# Mutating a nanobody against a DUF3617 family protein

The target is a DUF3617 family protein from Sphingomonadales: MTHWIALPIALLALLAVPGHTQNPQPGAMPALATVEPGQWFLKSRTSASGNRSVCVQDVRALLQVVHGTAACNRFVIANSARETTVHYTCPGSGHGRTTIKVETARLIQIESQGIVKQEPFAVEFEARRTGECKVAARAALR

The starting binder is a nanobody, numbered sequentially along its chain: EVQLVESGGGVVQPGGSLRLSCVASRIIVRLTAMAWYRQTPGNQRDWLATIFRDGDTYYADSVKGRFTVSRDNAKNTVYLQMNSLRPEDTALYYCRDVFSDYWGQGTLVTVSS

Predicted structure:
Amino acid sequence: MTHWIALPIALLALLAVPGHTQNPQPGAMPALATVEPGQWFLKSRTSASGNRSVCVQDVRALLQVVHGTAACNRFVIANSARETTVHYTCPGSGHGRTTIKVETARLIQIESQGIVKQEPFAVEFEARRTGECKVAARAALR
Amino acid sequence: EVQLVESGGGVVQPGGSLRLSCVASRIIVRLTAMAWYRQTPGNQRDWLATIFRDGDTYYADSVKGRFTVSRDNAKNTVYLQMNSLRPEDTALYYCRDVFSDYWGQGTLVTVSS
Repeated sequence: MTHWIALPIALLALLAVPGHTQNPQPGAMPALATVEPGQWFLKSRTSASGNRSVCVQDVRALLQVVHGTAACNRFVIANSARETTVHYTCPGSGHGRTTIKVETARLIQIESQGIVKQEPFAVEFEARRTGECKVAARAALR
Repeated sequence: EVQLVESGGGVVQPGGSLRLSCVASRIIVRLTAMAWYRQTPGNQRDWLATIFRDGDTYYADSVKGRFTVSRDNAKNTVYLQMNSLRPEDTALYYCRDVFSDYWGQGTLVTVSS
């Protein structure tokens, strides 16, 4: 009288196997999705004179710190929940390979190397979010 | 103080080969990016080749396929193998530590018949 109802519940427990998570979509960077925009201090691991403070509105800009705002094409070559490696090319301005390792939403490690304007570069930063960008504070004063 | 000492320059005929050496002190070549440059009189130094910390190598188009950068970590030395040399390769050749921006004194390469 009641045996037909019990079968569906047992099958639903088998459907709770989340190990069938699809591979990340090509070009997806889930590690960067956890990183907060804002003002960031980039501490050079190789030279104290290399330290930078930058306003980061789009966290993907951290992939090409040396090339800055140049129009570059990006190719994800390794990707995980906490780390991404990207090759990027900037027509007329060179190319680079950047690895970002995300420790927290406000603390990352950046390693980047390549060629800018026919010169080699190699940078290694510990980057920390220090607050909101000054542009946001300046706009509030209007 | 970082010292970089280039050697292996000399006179060679067109089509010949030379190997330049850069011996470093007070830095560890495996822990930095090392580059080769050359300079002709009245001109800026031209970048030629770089070996990065991870062993990746990059070359200027003018030397790609003819020059090879390498290193020997046990000797703390970086090399530039130069093949198929041309008269336009005549220059003073420098090595550089990219991170610290220290330069060697240079070694002269002359390619002439």

Every structure and outcome here is computed, by comparing predicted interfaces, and none is measured.

## Mutant 1

Is the F52D, D54S, F99A mutant predicted to retain less affinity than the starting design, the current lead?

Yes, far less. In the binder's CDR2, Phe52 lies against target Gln113, Gly114 and Ala122, while Asp54 forms a salt bridge with target Arg97 and a hydrogen bond with Gln113. CDR3's Phe99 covers target Thr46 and Ala122. Losing two rings and a salt bridge may be too much, but no reliable complex emerges to show which matters.

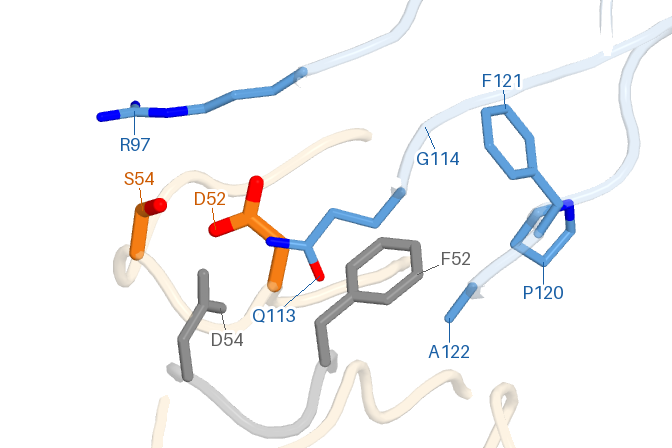
F52D and D54S near target Arg97, Gln113 and Ala122, with old side chains gray, new ones orange and target residues blue. Only one of the repeated predictions is pictured each time, with dashes for its possible hydrogen bonds; some don't hold up in repeat predictions, and the text doesn't count them.

## Mutant 2

A colleague expects A33F, F52V, Y58N to bind more poorly than the current lead. Do the predictions agree?

They do, by a wide margin. The binder's CDR1 Ala33 only grazes target Ala122, and CDR2's Tyr58 rests on target His95, Gly114 and Ile115. A bulky Phe33 might crowd the interface while the smaller residues at 52 and 58 surrender packing. The mutant's placement is too uncertain to tell.

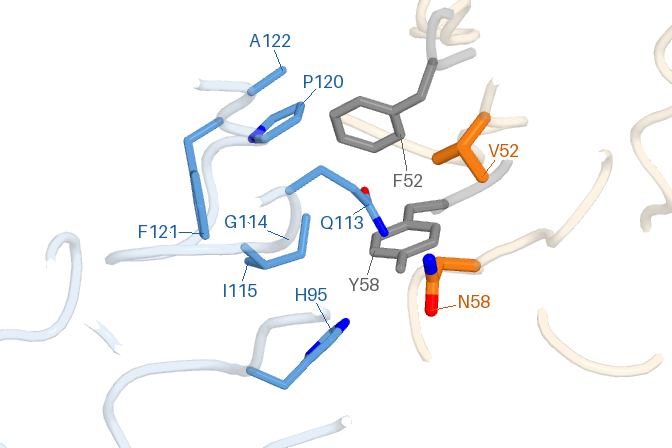
F52V and Y58N near target His95, Gly114, Ile115 and Ala122.

## Mutant 3

If we swap in R53N, does the binder's modelled hold change?

Yes, it weakens sharply, leaving no dependable binding geometry. The binder's Arg53, in CDR2, forms a salt bridge with Glu124 on a target strand. Asparagine is shorter and neutral, so losing that pairing is a likely cause.

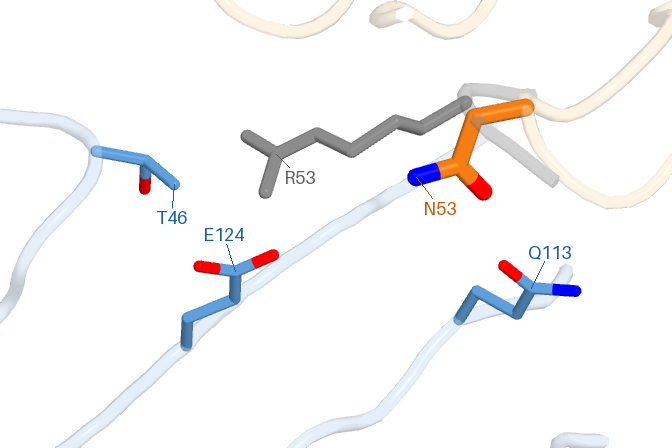
R53N near target Thr46, Gln113 and Glu124.

## Mutant 4

Should R53Y go into an affinity-maturation round?

No, it is predicted to undermine binding severely, with no convincing complex. Tyrosine is long and can donate a hydrogen bond, but lacks the positive charge that binder Arg53 offers target Glu124. Size alone appears insufficient.

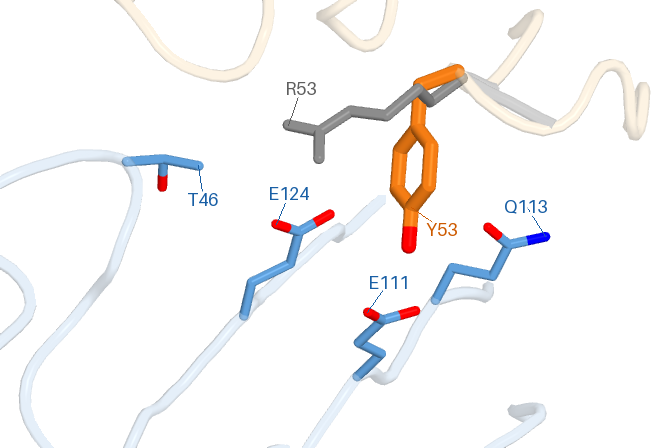
R53Y laid onto the earlier design's pose, near target Glu111, Gln113 and Glu124.

## Mutant 5

Does F52N, D56W, Y58K retain less computed affinity than the current lead?

Yes, much less, and its docking is unresolved. These CDR2 mutations remove the binder's Phe52 and Tyr58 rings, along with Asp56's salt bridge to target Arg97. Lys58 could also bring unwelcome positive charge near that arginine, though the effects cannot be separated.

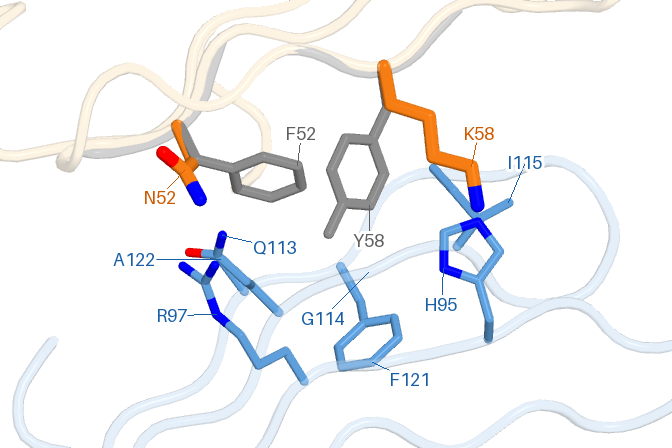
F52N and Y58K laid onto the earlier design's pose, near target His95, Arg97, Gly114 and Ile115.

## Mutant 6

Is it true that T50W, R53I, D54L is expected to bind more poorly than the current lead?

Yes, far more poorly, with no trustworthy pose. The binder's Thr50, in CDR2, sits against target Pro120, where tryptophan may not fit. Isoleucine and leucine, meanwhile, cannot preserve the salt bridges from binder positions 53 and 54 to target Glu124 and Arg97.

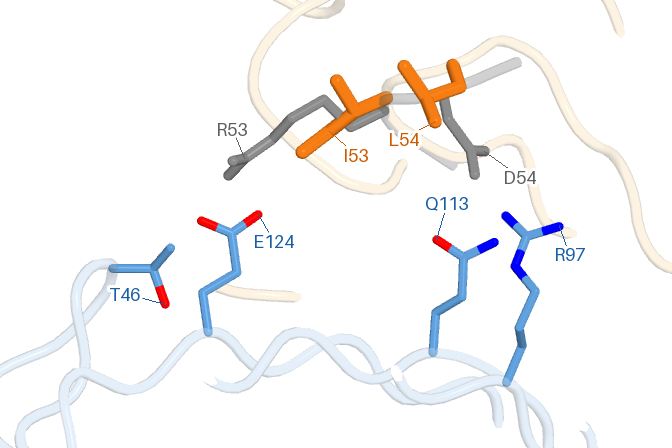
D54L and R53I laid onto the earlier design's pose, near target Arg97, Gln113 and Glu124.

## Mutant 7

With A33D, V98P and F99Y swapped in, is the binder predicted to hold on any differently?

Yes, it loses much of its hold and has no settled position. In the binder's CDR3, Val98 touches target Pro120 next to the Phe99 contact. Proline may distort that loop, tyrosine adds a hydroxyl to accommodate, and Asp33 could bury a charge near target Ala122. Any of these might contribute.

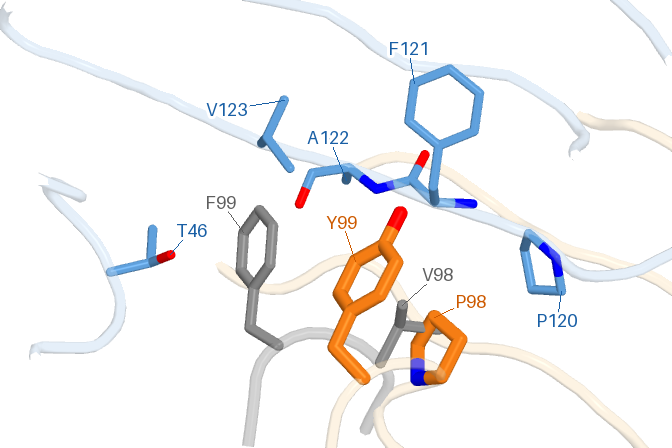
F99Y and V98P laid onto the earlier design's pose, near target Thr46, Pro120 and Ala122.

## Mutant 8

Does R53H belong in an affinity-maturation round?

No, computed binding falls steeply and the complex is uncertain. Histidine is shorter than the binder's Arg53 and mostly uncharged at neutral pH, so it is probably a poor partner for target Glu124.

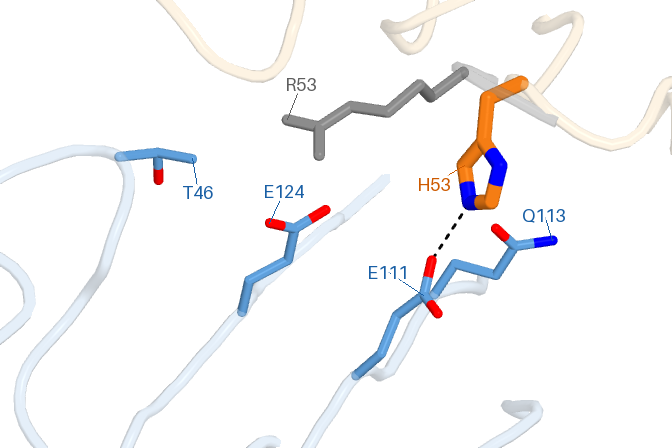
R53H near target Glu111, Gln113 and Glu124.

## Mutant 9

Is T50I predicted to retain less affinity than the current lead?

No, it retains about the same, and the lead is unchanged. The binder's Ile50 contacts target Pro120 just as the similarly branched threonine does, suggesting that the hydroxyl is dispensable. Elsewhere, binder Phe99 gains contact with target Glu124, while CDR3's Arg96 loses its salt bridge to target Glu119.

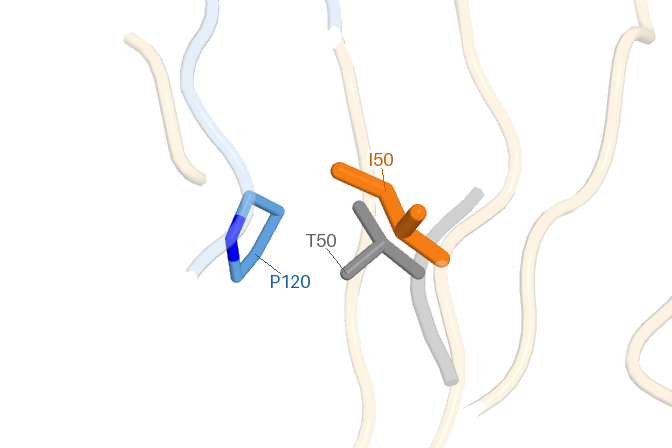
T50I beside target Pro120.

## Mutant 10

A colleague suspects that F52Q binds more poorly than the current lead. Does the modelling concur?

Yes, predicted binding is far weaker, with no credible pose. This mutation isolates binder Phe52. Its flat ring lies over target Gly114, where the lack of a side chain leaves the strand exposed, and flexible, polar glutamine probably cannot cover that surface as well.

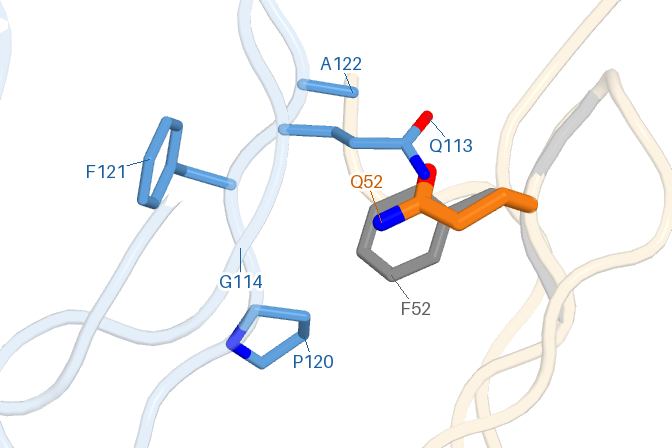
F52Q laid onto the earlier design's pose, near target Gln113, Gly114 and Ala122.

## Mutant 11

If we swap in R53K, does the computed hold change?

Yes, it improves, and this mutant becomes the current lead. The binder's Lys53 keeps the salt bridge to target Glu124, supporting the inference that this position needs positive charge. Binder Phe99 gains contact with Glu124, and binder Arg96 loses its bridge to target Glu119. Both shifts also accompany T50I, so the contacts do not explain lysine's advantage.

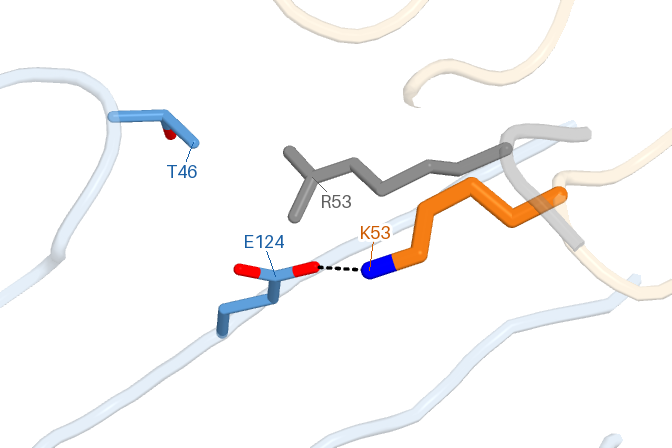
R53K near target Thr46 and Glu124.

## Mutant 12

Should K53N, D56N, V98S go forward for affinity maturation?

No, the set is predicted to damage binding badly and yields no reliable complex. It removes the binder charges facing target Glu124 and Arg97, and puts a small polar serine where binder Val98 meets target Pro120 and Phe121. Asn53 is a plausible culprit given mutant 3, but the others may contribute.

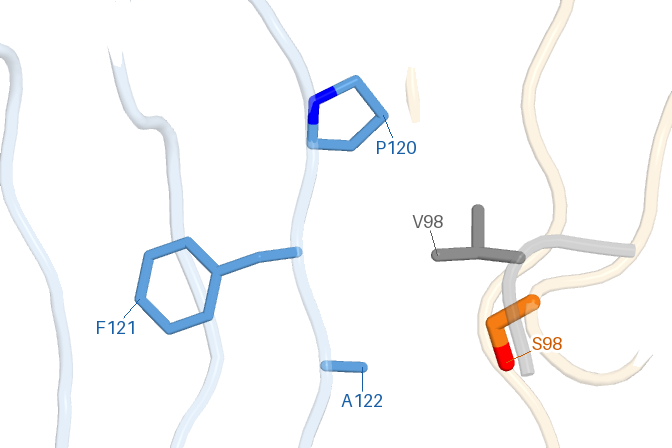
V98S laid onto the earlier design's pose, near target Pro120, Phe121 and Ala122.

## Mutant 13

Does T32L, D54N, F99S retain less modelled affinity than the current lead?

No, it holds more, and all three mutations are carried forward. The binder's Thr32, in CDR1, makes no consistent contact, whereas Leu32 reaches target Thr46, Ala122, Val123 and Glu124. Phe99 covered much of that patch, and the smaller Ser99 touches only Thr46, so leucine seems to take over its role.

Binder Asn54 keeps the hydrogen bond to target Gln113, but neither it nor Asp56 now forms a salt bridge with target Arg97. Those bridges appear dispensable in this combination, although no single mutation can be credited with the gain.

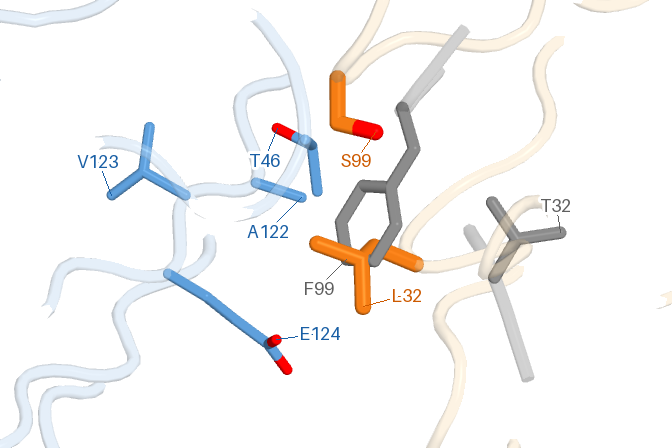
F99S and T32L near target Thr46, Ala122, Val123 and Glu124.

## Mutant 14

Is it true that F52Y is expected to bind more poorly than the current lead?

Yes, predicted binding is weaker. The binder's Tyr52 still contacts target Gln113 and Ala122, but trades packing on Gly114 for hydrogen bonds to the backbone of target Gly114 and Phe121. Binder Asp56 also replaces Asn54 as Gln113's hydrogen-bond partner. The new bonds may not repay the cost of burying a hydroxyl and shifting the ring.

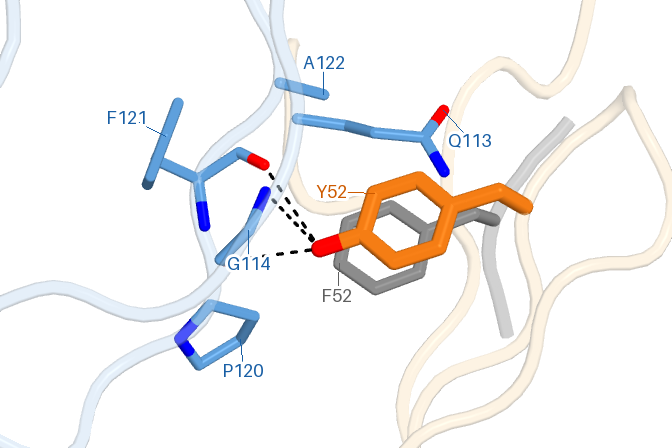
F52Y near target Gln113, Gly114, Phe121 and Ala122.

## Mutant 15

With A35V swapped in, is the predicted hold any different?

Yes, it loosens, so the current lead stays. The binder's Ala35, in CDR1, just brushes target Pro120, and valine presses against it more fully. The added contact does not explain the decline, though crowding around the proline is possible.

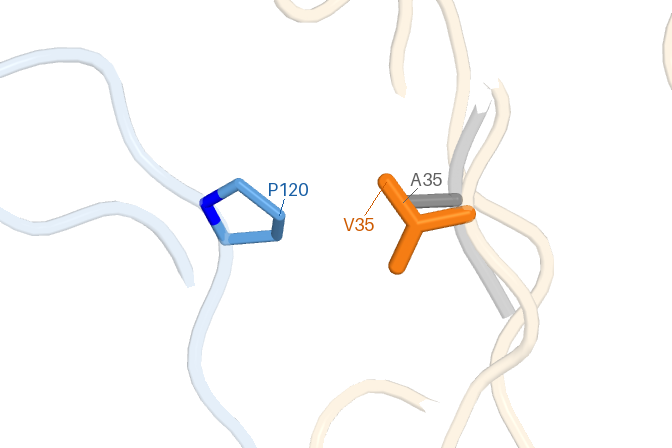
A35V beside target Pro120.

## Mutant 16

Should Y58D enter an affinity-maturation round?

Yes, it is predicted to boost binding and becomes the current lead. The binder's Tyr58 rests on target His95 and Ile115. Asp58 keeps the Ile115 contact and forms a hydrogen bond with His95, suggesting that this histidine is better served by a short, acidic partner than by a ring.

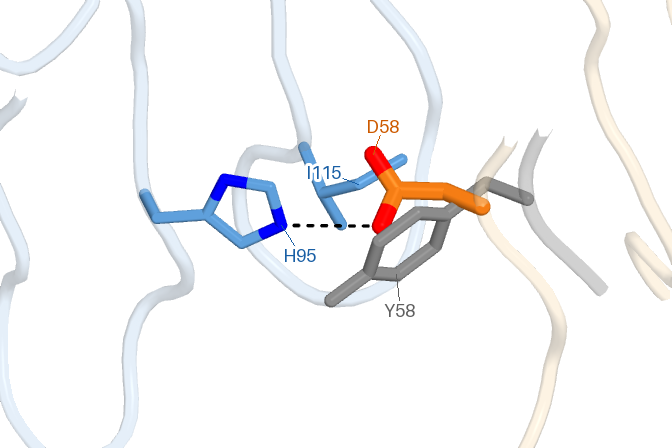
Y58D beside target His95 and Ile115.

## Mutant 17

Is S99N computed to retain less affinity than the current lead?

No, it retains about the same and is not adopted. The binder's Ser99 has only glancing contact with target Thr46 and Ala122, while Asn99 forms a hydrogen bond with Ala122's backbone. That bond may merely replace one with water.

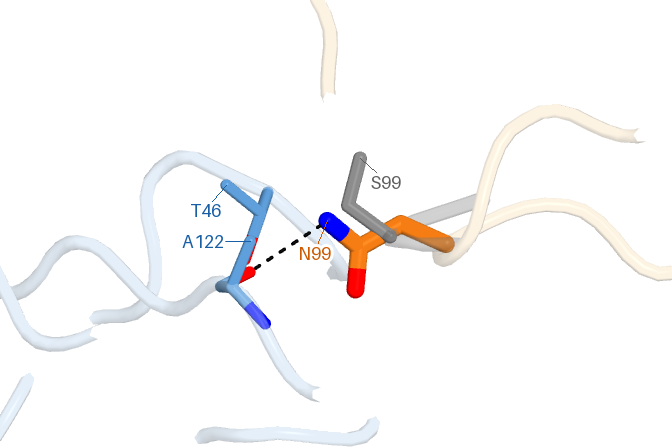
S99N near target Thr46 and Ala122.

## The overall best design

Mutant 16 is the best overall, predicted to bind far better than the start through a confidently modelled interface. It carries T32L, R53K, D54N, Y58D and F99S.

Its sequence is: EVQLVESGGGVVQPGGSLRLSCVASRIIVRLLAMAWYRQTPGNQRDWLATIFKNGDTDYADSVKGRFTVSRDNAKNTVYLQMNSLRPEDTALYYCRDVSSDYWGQGTLVTVSS

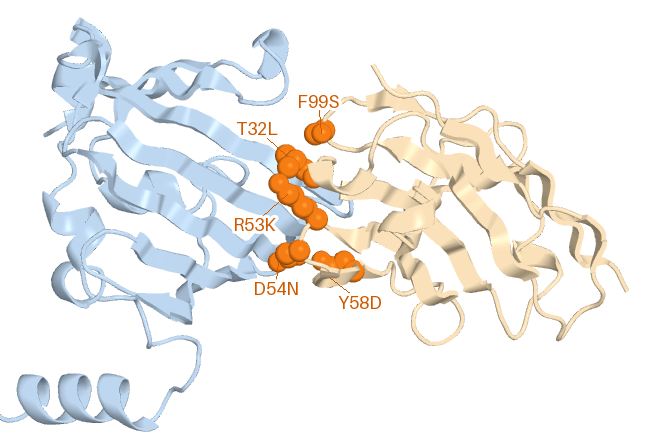
The whole final complex, with the target pale blue, the binder pale orange and side chains that differ from the start as orange spheres.

## What this target wants from a binder

The predictions favor nonpolar packing across the target's strands. Binder Phe52 covers target Gln113 and Gly114, and Leu32, accompanied by a small residue at 99, covers target Thr46 and Ala122 through Glu124. Binder Trp47 in the framework, Thr50 and Val98 surround target Pro120, with isoleucine tolerated at 50.

Polar partners complete the final model. Binder Asp58 bonds with target His95, while Asn54 and Asp56 both bond with target Gln113. Framework Tyr37 and Arg96, its salt bridge present again, engage target Glu119, though neither was mutated. At binder position 53, the predictions favor positive charge, preferably lysine, even though its bridge to target Glu124 does not appear in the final model.

The predictions argue against neutral residues at binder position 53, glutamine or tyrosine at 52, and valine at 35. An extra contact or hydrogen bond does not by itself ensure better predicted binding.